Changing a minibinder against a Nocardia DUF397 protein

The target was a DUF397 domain-containing protein from Nocardia.

Target sequence: MRSKWFKSSFSGSEHTCVEVRFAGDLVLVRDSKYLRDASNDPAAQPVIEVAAELWQVFLDLATGVEQGVFDGVPSVEVKGDGRVVLRAEDGTVLAYTSGEWDAFIAGIRSAEFCLVA

Starting minibinder: QKVDREEFLRKMQEVMKKYEAAKAAGAGAAAIRELMKQLKKVYKNAARKLRAYERSLRGRGTRRERRAARKQLKNARIGERYLYKKNLRKLRSQ

Predicted structure:
Amino acid sequence: MRSKWFKSSFSGSEHTCVEVRFAGDLVLVRDSKYLRDASNDPAAQPVIEVAAELWQVFLDLATGVEQGVFDGVPSVEVKGDGRVVLRAEDGTVLAYTSGEWDAFIAGIRSAEFCLVA
Amino acid sequence: QKVDREEFLRKMQEVMKKYEAAKAAGAGAAAIRELMKQLKKVYKNAARKLRAYERSLRGRGTRRERRAARKQLKNARIGERYLYKKNLRKLRSQ
């Protein structure tokens, strides 16, 4: 069902958001605003991969239910101005505005990103 | 697939659903301790399955396939222990 890219229902009419795709043993995360800039190469779009077994750890880090560093799990850094930076172990970086991130968090709290329905 | 992530998640959810129902009914410490035992059993059974799967990998497949399976096993162990401890903490906070 979730084999296509999807976003939080709380993103509303905003065209920029956290996008997630369930891809079997991986969960993929990307930034929808990357392609809004026509100068960006679609083939080079950064994608953070999270092993499905570690997805709940990431969701808990994202919501602040959990803190710390977990092997294989992207770090979540909330800046002083509310922007959020995700950093994968392989060096891939995604950055989100506070609005984009707040919508993602609301989606997590509404169980929109669970692997088991 | 030898790592059955969905079964583990479903069984953990089943215990947590029983916990929420027991909490709503005002259940005492004995009921909560029983649910802790059920939680531990789910975790121990899943861990046993991972060990059996790990043993089955010896001498099978390509080097690339074995490496991927070992990485999946590592991630599965991290994830299973994490969820078990998280759920256990919730039961103990009663």
């Amino acid at each position: 069902m979730r084999s296509k890219w999807f976003k939080s229902s709380f993103s509303g009419s905003e065209h920029t958001c956290v996008e997630v795709r369930f891809a079997g043993d991986l969960v993929l995360v990307r930034d929808s605003k990357y392609l809004r800039d026509a100068s960006n190469d679609p083939a080079a779009q950064p994608v953070i991969e999270v092993a499905a077994e570690l997805w709940q750890v990431f969701l808990d880090l994202a919501t602040g239910v959990e803190q710390g560093v977990f092997d294989g799990v992207p770090s979540v850094e909330v800046k002083g101005d509310g922007r959020v930076v995700l950093r994968a172990e392989d060096g891939t970086v995604l950055a989100y505005t506070s609005g984009e991130w707040d919508a993602f968090i609301a989606g997590i709290r509404s169980a929109e990103f669970c692997l088991v329905a | 697939q030898k790592v059955d992530r969905e079964e583990f998640l479903r069984k953990m959810q089943e215990v947590m659903k029983k916990y929420e129902a027991a909490k709503a009914a005002g259940a005492g410490a004995a009921a909560i301790r029983e649910l802790m035992k059920q939680l531990k059993k789910v975790y121990k059974n899943a861990a046993r399955k991972l060990r059996a799967y790990e043993r089955s990998l010896r001498g099978r497949g390509t080097r690339r396939e074995r490496r991927a399976a070992r990485k999946q096993l590592k991630n599965a162990r991290i994830g299973e222990r994490y969820l078990y401890k998280k759920n256990l903490r919730k039961l103990r906070s009663q």

All structures and outcomes described here are computed predictions, and none has been verified by measurement.

1. Changing binder Gln72 to Phe and Lys86 to Arg, both in helix 3, improved the predicted affinity. Position 72 traded a hydrogen bond to target Glu53 for packing against it. Arg86 kept the salt bridge to target Asp60 and also lay against that residue and Gln56, as arginine's broad, flat tip allows. Either change could have been responsible, and both were carried forward in the incumbent, the best design so far.

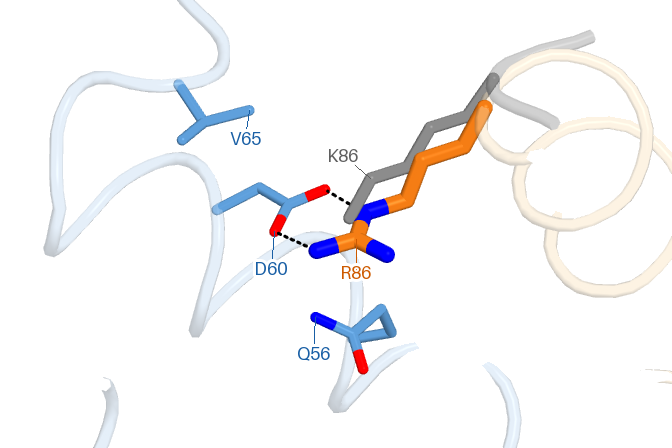
Binder Lys86 to Arg, with the old side chain in gray, the new one in orange, and target Gln56, Asp60 and Val65 in blue. Only one of the repeated predictions is pictured each time, with dashes for its possible hydrogen bonds; the text counts only contacts that most of the models share.

2. Binder Leu9 to Val in helix 1, together with Arg86 to Phe, was predicted to strongly disfavor complex formation. Position 9 moved from target Val116 to Ala52 and Leu115. Phe86 still touched target Gln56, but an uncharged ring cannot form a salt bridge with Asp60. That loss was a plausible cause, although binder Arg5 also let go of target Gly24, Asp25 and Ala52.

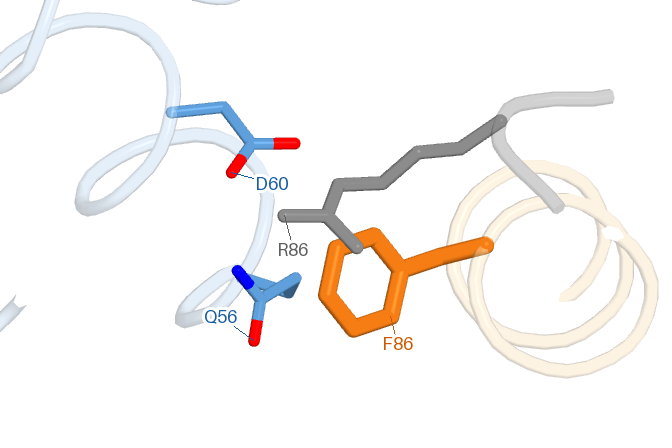
Binder Arg86 to Phe, beside target Gln56 and Asp60.

3. The mutant with binder Glu6 to Met showed better predicted binding. The glutamate in helix 1 had no consistent partner, whereas methionine rested against target Leu115. Binder Gln13 also gained contact with target Val116 and Ala117, though Phe72 came away from target Glu53. A flexible, nonpolar side chain probably suited the target's hydrophobic tail better than an acid did. Met6 joined the incumbent.

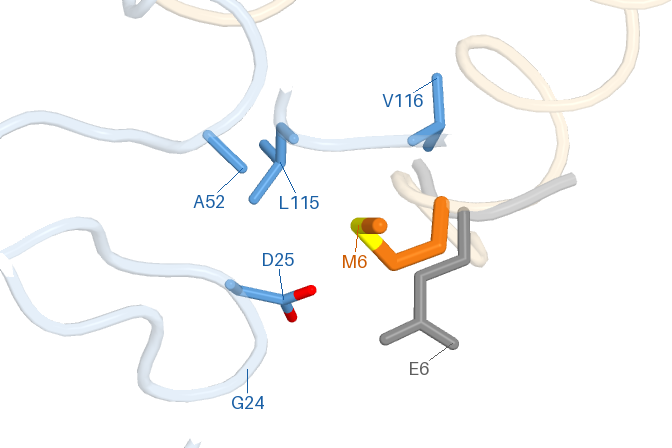
Binder Glu6 to Met near target Asp25, Ala52, Leu115 and Val116, with the old binder overlaid on the new pose.

4. Against the target, the mutant with binder Ala76 to Ile was predicted to perform far worse than the incumbent. Both side chains only grazed target Glu53, but the binder shifted. Met6 left target Leu115, and binder Gln13 and Lys17 lost contacts with target Ala117. New contacts elsewhere did not compensate, suggesting that a bulky, branched residue here in helix 3 fitted the earlier arrangement poorly.

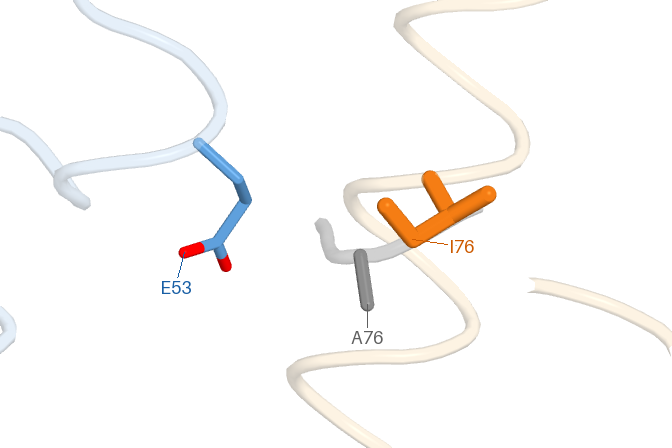
Binder Ala76 to Ile, next to target Glu53.

5. With binder Glu20 to Arg and Lys74 to Arg, the computed affinity rose. Position 20 had no lasting contact before or after. Arg74 stayed against target Asp71 but formed its salt bridge with Glu89, where the lysine had paired with Asp71. Binder Ile78 also reached target Asp71, and the backbone of binder Ala76 gained a hydrogen bond to target Glu53. Extra positive charge at position 20 may also have suited this acidic surface, so the credit could not be divided. Both changes entered the incumbent.

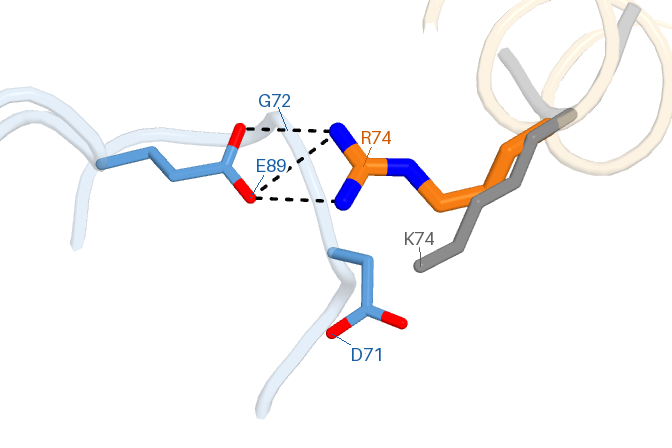
Binder Lys74 to Arg, with target Asp71, Gly72 and Glu89.

6. Binder Ala76 to Lys plus Arg86 to Asn was expected to make complex formation much less favorable. Lys76 formed a salt bridge with target Glu53 in place of the backbone hydrogen bond. The short, neutral Asn86, however, lost target Gln56 and hardly reached Asp60. The new charge pair apparently could not make up for the old one, or the larger residue at 76 carried its own cost.

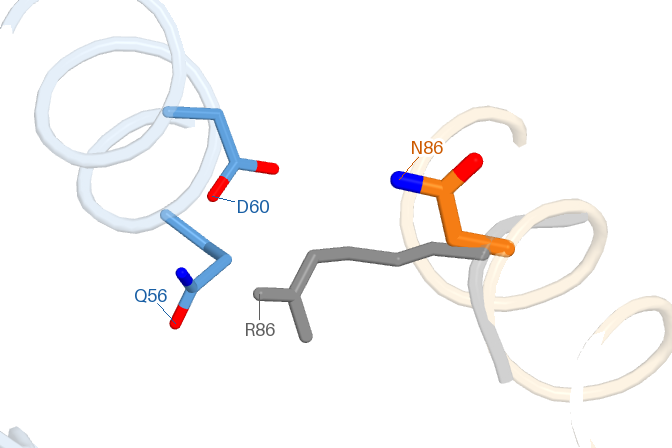
Binder Arg86 to Asn, beside target Gln56 and Asp60.

7. The mutant with binder Tyr82 to Leu showed much poorer predicted binding. From helix 3, the tyrosine had nestled among target Val57, Asp60, Glu66 and Phe70, hydrogen bonding to both acids. With leucine, the binder could not be placed reliably on the target. Leucine is hydrophobic but has neither a ring nor a hydroxyl, so one or both of those features probably anchored the interface.

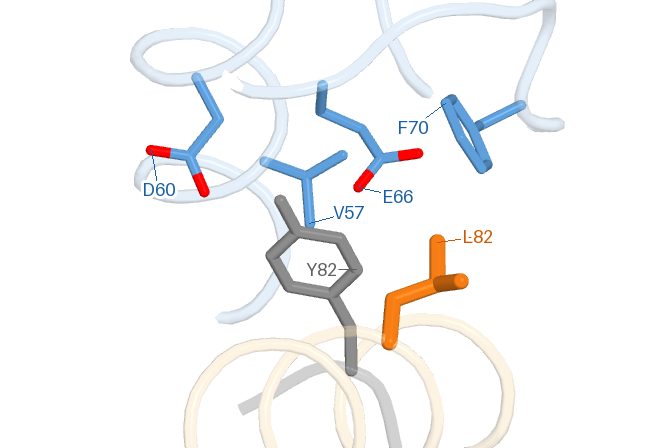
Binder Tyr82 to Leu, among target Val57, Asp60, Glu66 and Phe70.

8. The mutant combining binder Arg5 to Gln and Arg10 to Val was modelled as on par with the incumbent. Gln5 remained against target Glu53 but gave up the salt bridge and the contact with Asp25. Position 10 only brushed target Val116 either way. Binder Lys2 paired with target Asp25 while binder Asp4 no longer sat near that like charge, which may have balanced the losses. Neither change was kept.

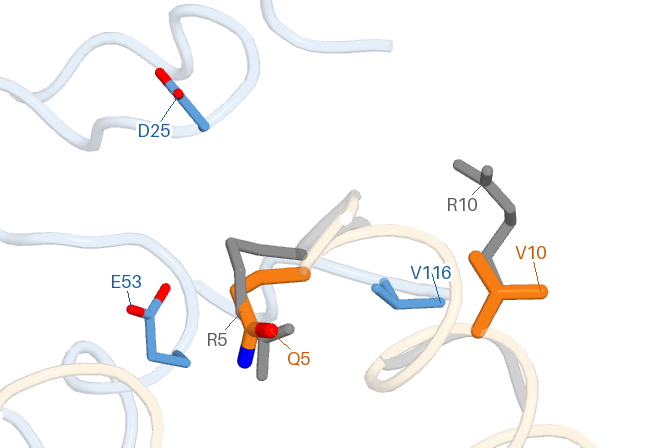
Binder Arg5 to Gln and Arg10 to Val, with target Asp25, Glu53 and Val116.

9. For binder Ile78 to Ala, the predicted affinity fell sharply. Isoleucine had reached from helix 3 to target Leu54 and Asp71, while alanine's methyl group scarcely met Leu54. Binder Ala76 also lost its backbone hydrogen bond to target Glu53. Despite new polar contacts from helix 1, uncovering the target's hydrophobic leucine appeared to be costly.

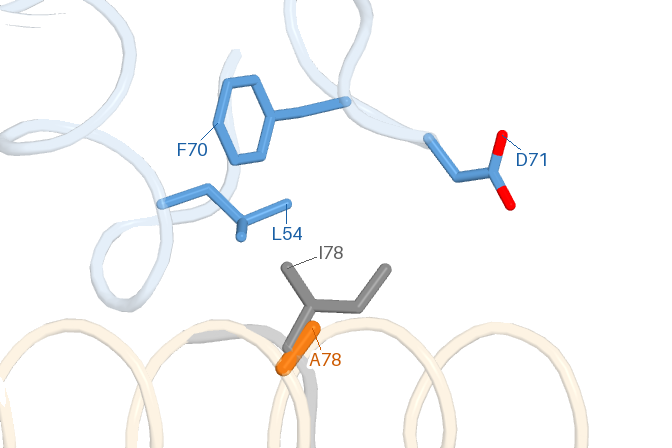
Binder Ile78 to Ala, near target Leu54, Phe70 and Asp71.

10. Binder Ala76 to Ser with Arg86 to Met was computed to hinder complex formation severely. No dependable arrangement emerged, so the new contacts were unknown. Methionine offers much of arginine's length but no charge to pair with target Asp60, which fitted the earlier results at position 86. Serine, a weaker helix former than alanine, may have contributed too.

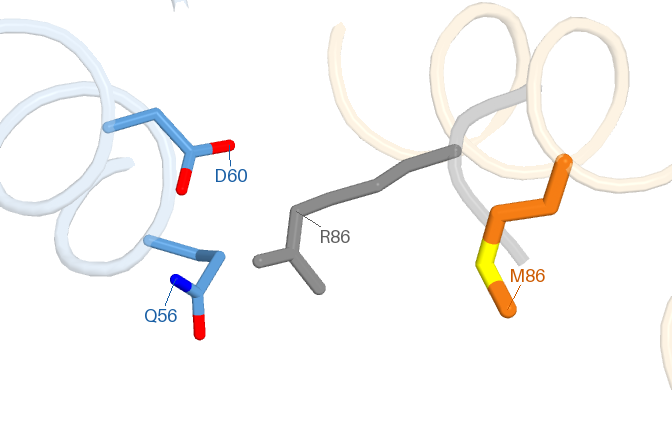
Binder Arg86 to Met near target Gln56 and Asp60, with the mutant overlaid on the earlier design's pose.

11. The mutant carrying binder Gly79 to Leu and Tyr82 to His showed far weaker modelled binding, and its position on the target was uncertain. Gly79 had lightly touched target Glu53 and Leu54, where a leucine might have been crowded. Histidine is aromatic but shorter than tyrosine, and may have failed to span target Asp60 and Glu66. The two effects could not be separated.

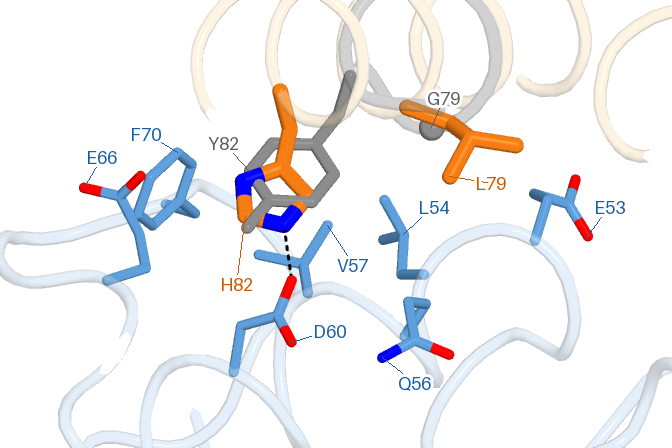
Binder Gly79 to Leu and Tyr82 to His, with target Glu53, Leu54, Val57, Asp60, Glu66 and Phe70.

12. With binder Leu9 to Tyr, the design was predicted to fare much worse than the incumbent. Leucine had sat against target Ala52 and Glu53. Tyrosine kept Glu53 and hydrogen bonded to its backbone, but lost Ala52, while binder Gln13 lost its hold on target Ala117. The large ring probably disturbed the local fit by more than the added hydrogen bond was worth.

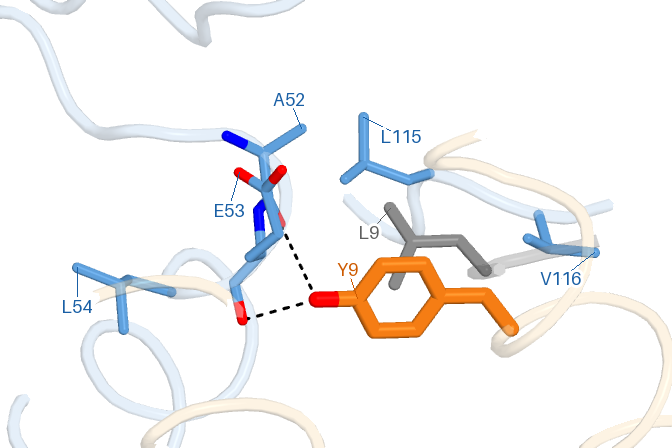
Binder Leu9 to Tyr, among target Ala52, Glu53, Leu54, Leu115 and Val116.

13. For binder Gln13 to Leu and Ala76 to Leu, the expected affinity declined. Leu13 lay along target Leu115, Val116 and Ala117, but lacked glutamine's hydrogen bond to the Ala117 backbone. Leu76 lost the bond to target Glu53 and found no stable partner, and the binder shifted. Broader hydrophobic contact with the tail was not enough, although the fault may have lain with position 76.

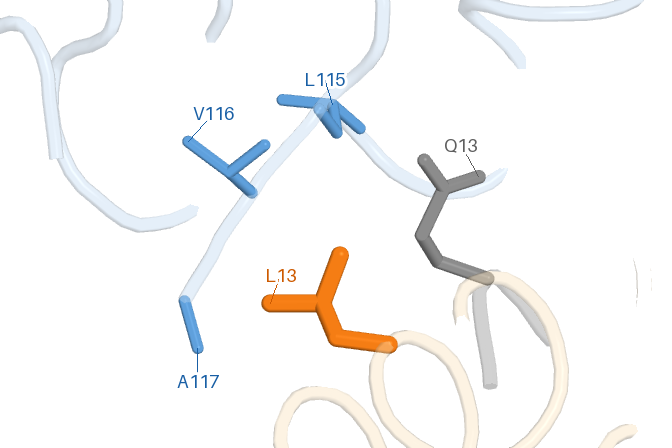
Binder Gln13 to Leu near target Leu115, Val116 and Ala117, with the old binder overlaid on the new pose.

14. Binder Leu9 to Phe was predicted to disfavor complex formation. Like tyrosine, phenylalanine touched target Glu53 but not Ala52, and binder Gln13 again lost its packing against target Ala117. The penalty was milder without the hydroxyl, but both results suggested that an aromatic ring fitted this spot less well than leucine.

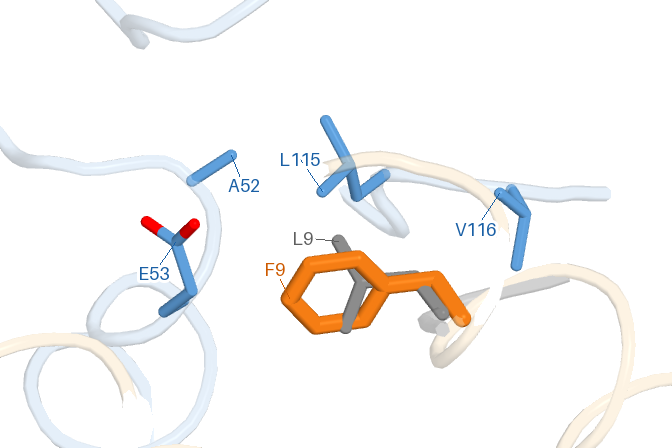
Binder Leu9 to Phe, with target Ala52, Glu53, Leu115 and Val116.

15. The mutant with binder Leu9 to Met and Lys71 to Leu showed much poorer computed binding. Met9 did not maintain leucine's contacts with target Ala52 and Glu53, and Leu71 lost lysine's faint contact with target Glu89. The binder moved, and its Arg74 no longer rested on target Asp71. Leucine's shape at 9 or the positive charge at 71 could have mattered.

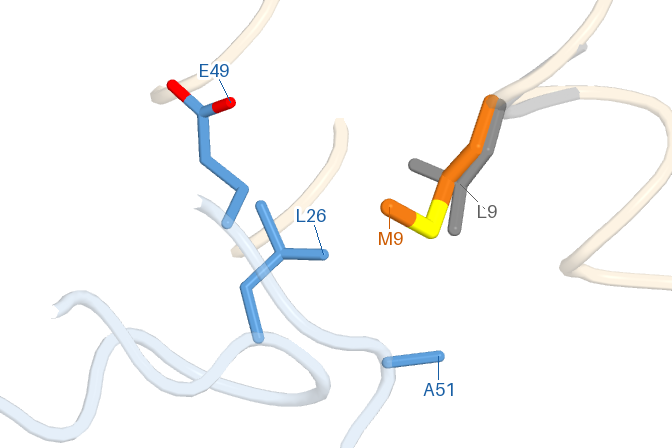
Binder Leu9 to Met with target Leu26, Glu49 and Ala51, the old binder overlaid on the new pose.

16. The mutant pairing binder Arg74 to His with Ile78 to Tyr fell far behind the incumbent in the predictions. His74 lost the salt bridge to target Glu89 and only skimmed Asp71. Tyr78 met target Phe70 instead of Leu54 and Asp71, and the binder settled differently. A short, mostly neutral histidine probably matched these acids poorly, while tyrosine may have been too large for isoleucine's place.

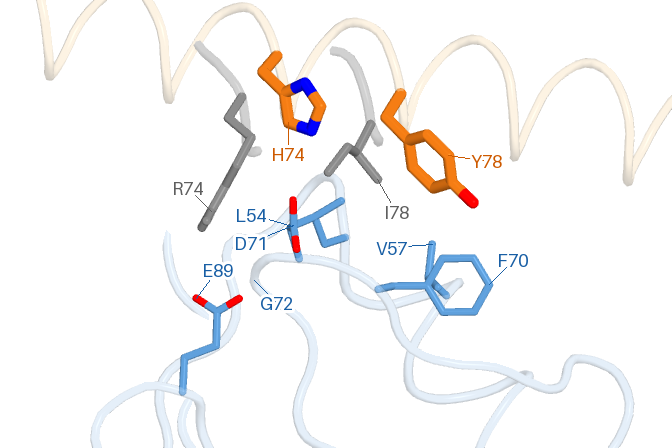
Binder Arg74 to His and Ile78 to Tyr, with target Leu54, Phe70, Asp71 and Glu89.

17. With binder Arg5 to Met and Arg74 to Leu, the modelled affinity dropped steeply, and no trustworthy placement was found. Neither nonpolar residue could reproduce the salt bridges, from Arg5 to target Glu53 and from Arg74 to target Glu89. Since mutant 8 had tolerated losing the charge at position 5, position 74 was the likelier cause, though it was never changed alone.

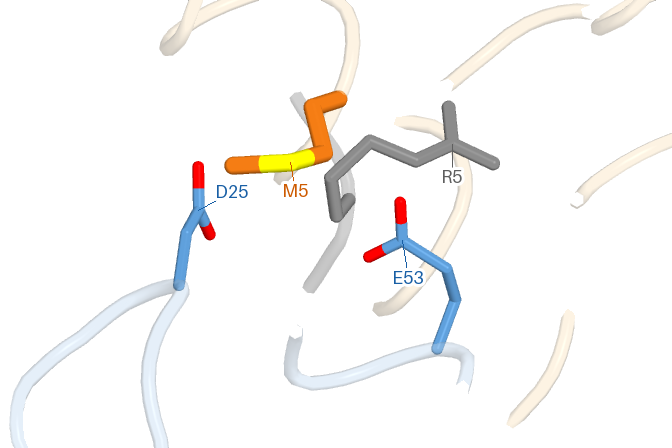
Binder Arg5 to Met near target Asp25 and Glu53, with the mutant overlaid on the earlier design's pose.

The best design overall was mutant 5, which carried Glu6 to Met, Glu20 to Arg, Gln72 to Phe, Lys74 to Arg and Lys86 to Arg. It was predicted to bind far better than the starting design, and its interface was modelled with confidence.

Final minibinder: QKVDRMEFLRKMQEVMKKYRAAKAAGAGAAAIRELMKQLKKVYKNAARKLRAYERSLRGRGTRRERRAARKFLRNARIGERYLYKRNLRKLRSQ

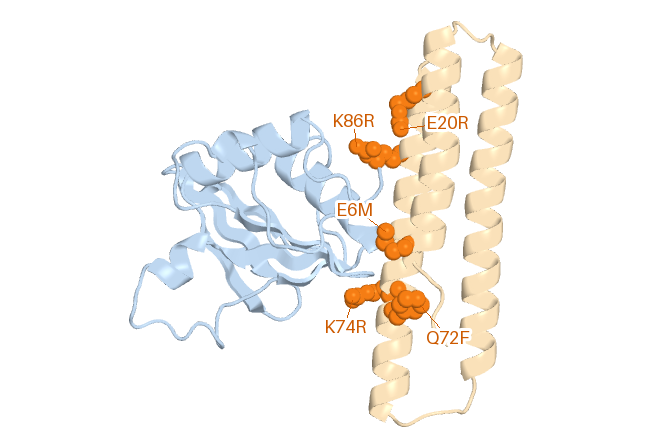
The whole final complex, with the target in pale blue, the binder in pale orange and the side chains that differ from the start as orange spheres.

Against this target, the predictions favored a hydrophobic center flanked by positive charge on binder helix 3. Position 82 did best as tyrosine, covering target Val57 and Phe70 while hydrogen bonding to Asp60 and Glu66. Position 78 did best as isoleucine, against target Leu54. On either side, binder Arg74 and Arg86 paired with target Glu89 and Asp60, though the evidence for both came from double changes.

On binder helix 1, the predictions favored leucine at 9, against target Ala52 and Glu53, and possibly glutamine at 13, bonded to the backbone of the target's tail. They preferred methionine to glutamate at 6, even though Met6 was not among the final design's steady contacts. Position 5 appeared able to do without its charge.

The changes to avoid in the binder, as predicted, were aromatic rings at 9, trimming Ile78, replacing Tyr82 and removing the positive charge at 74 or 86. Ala76 was also best left alone, since every mutant that replaced it fared worse.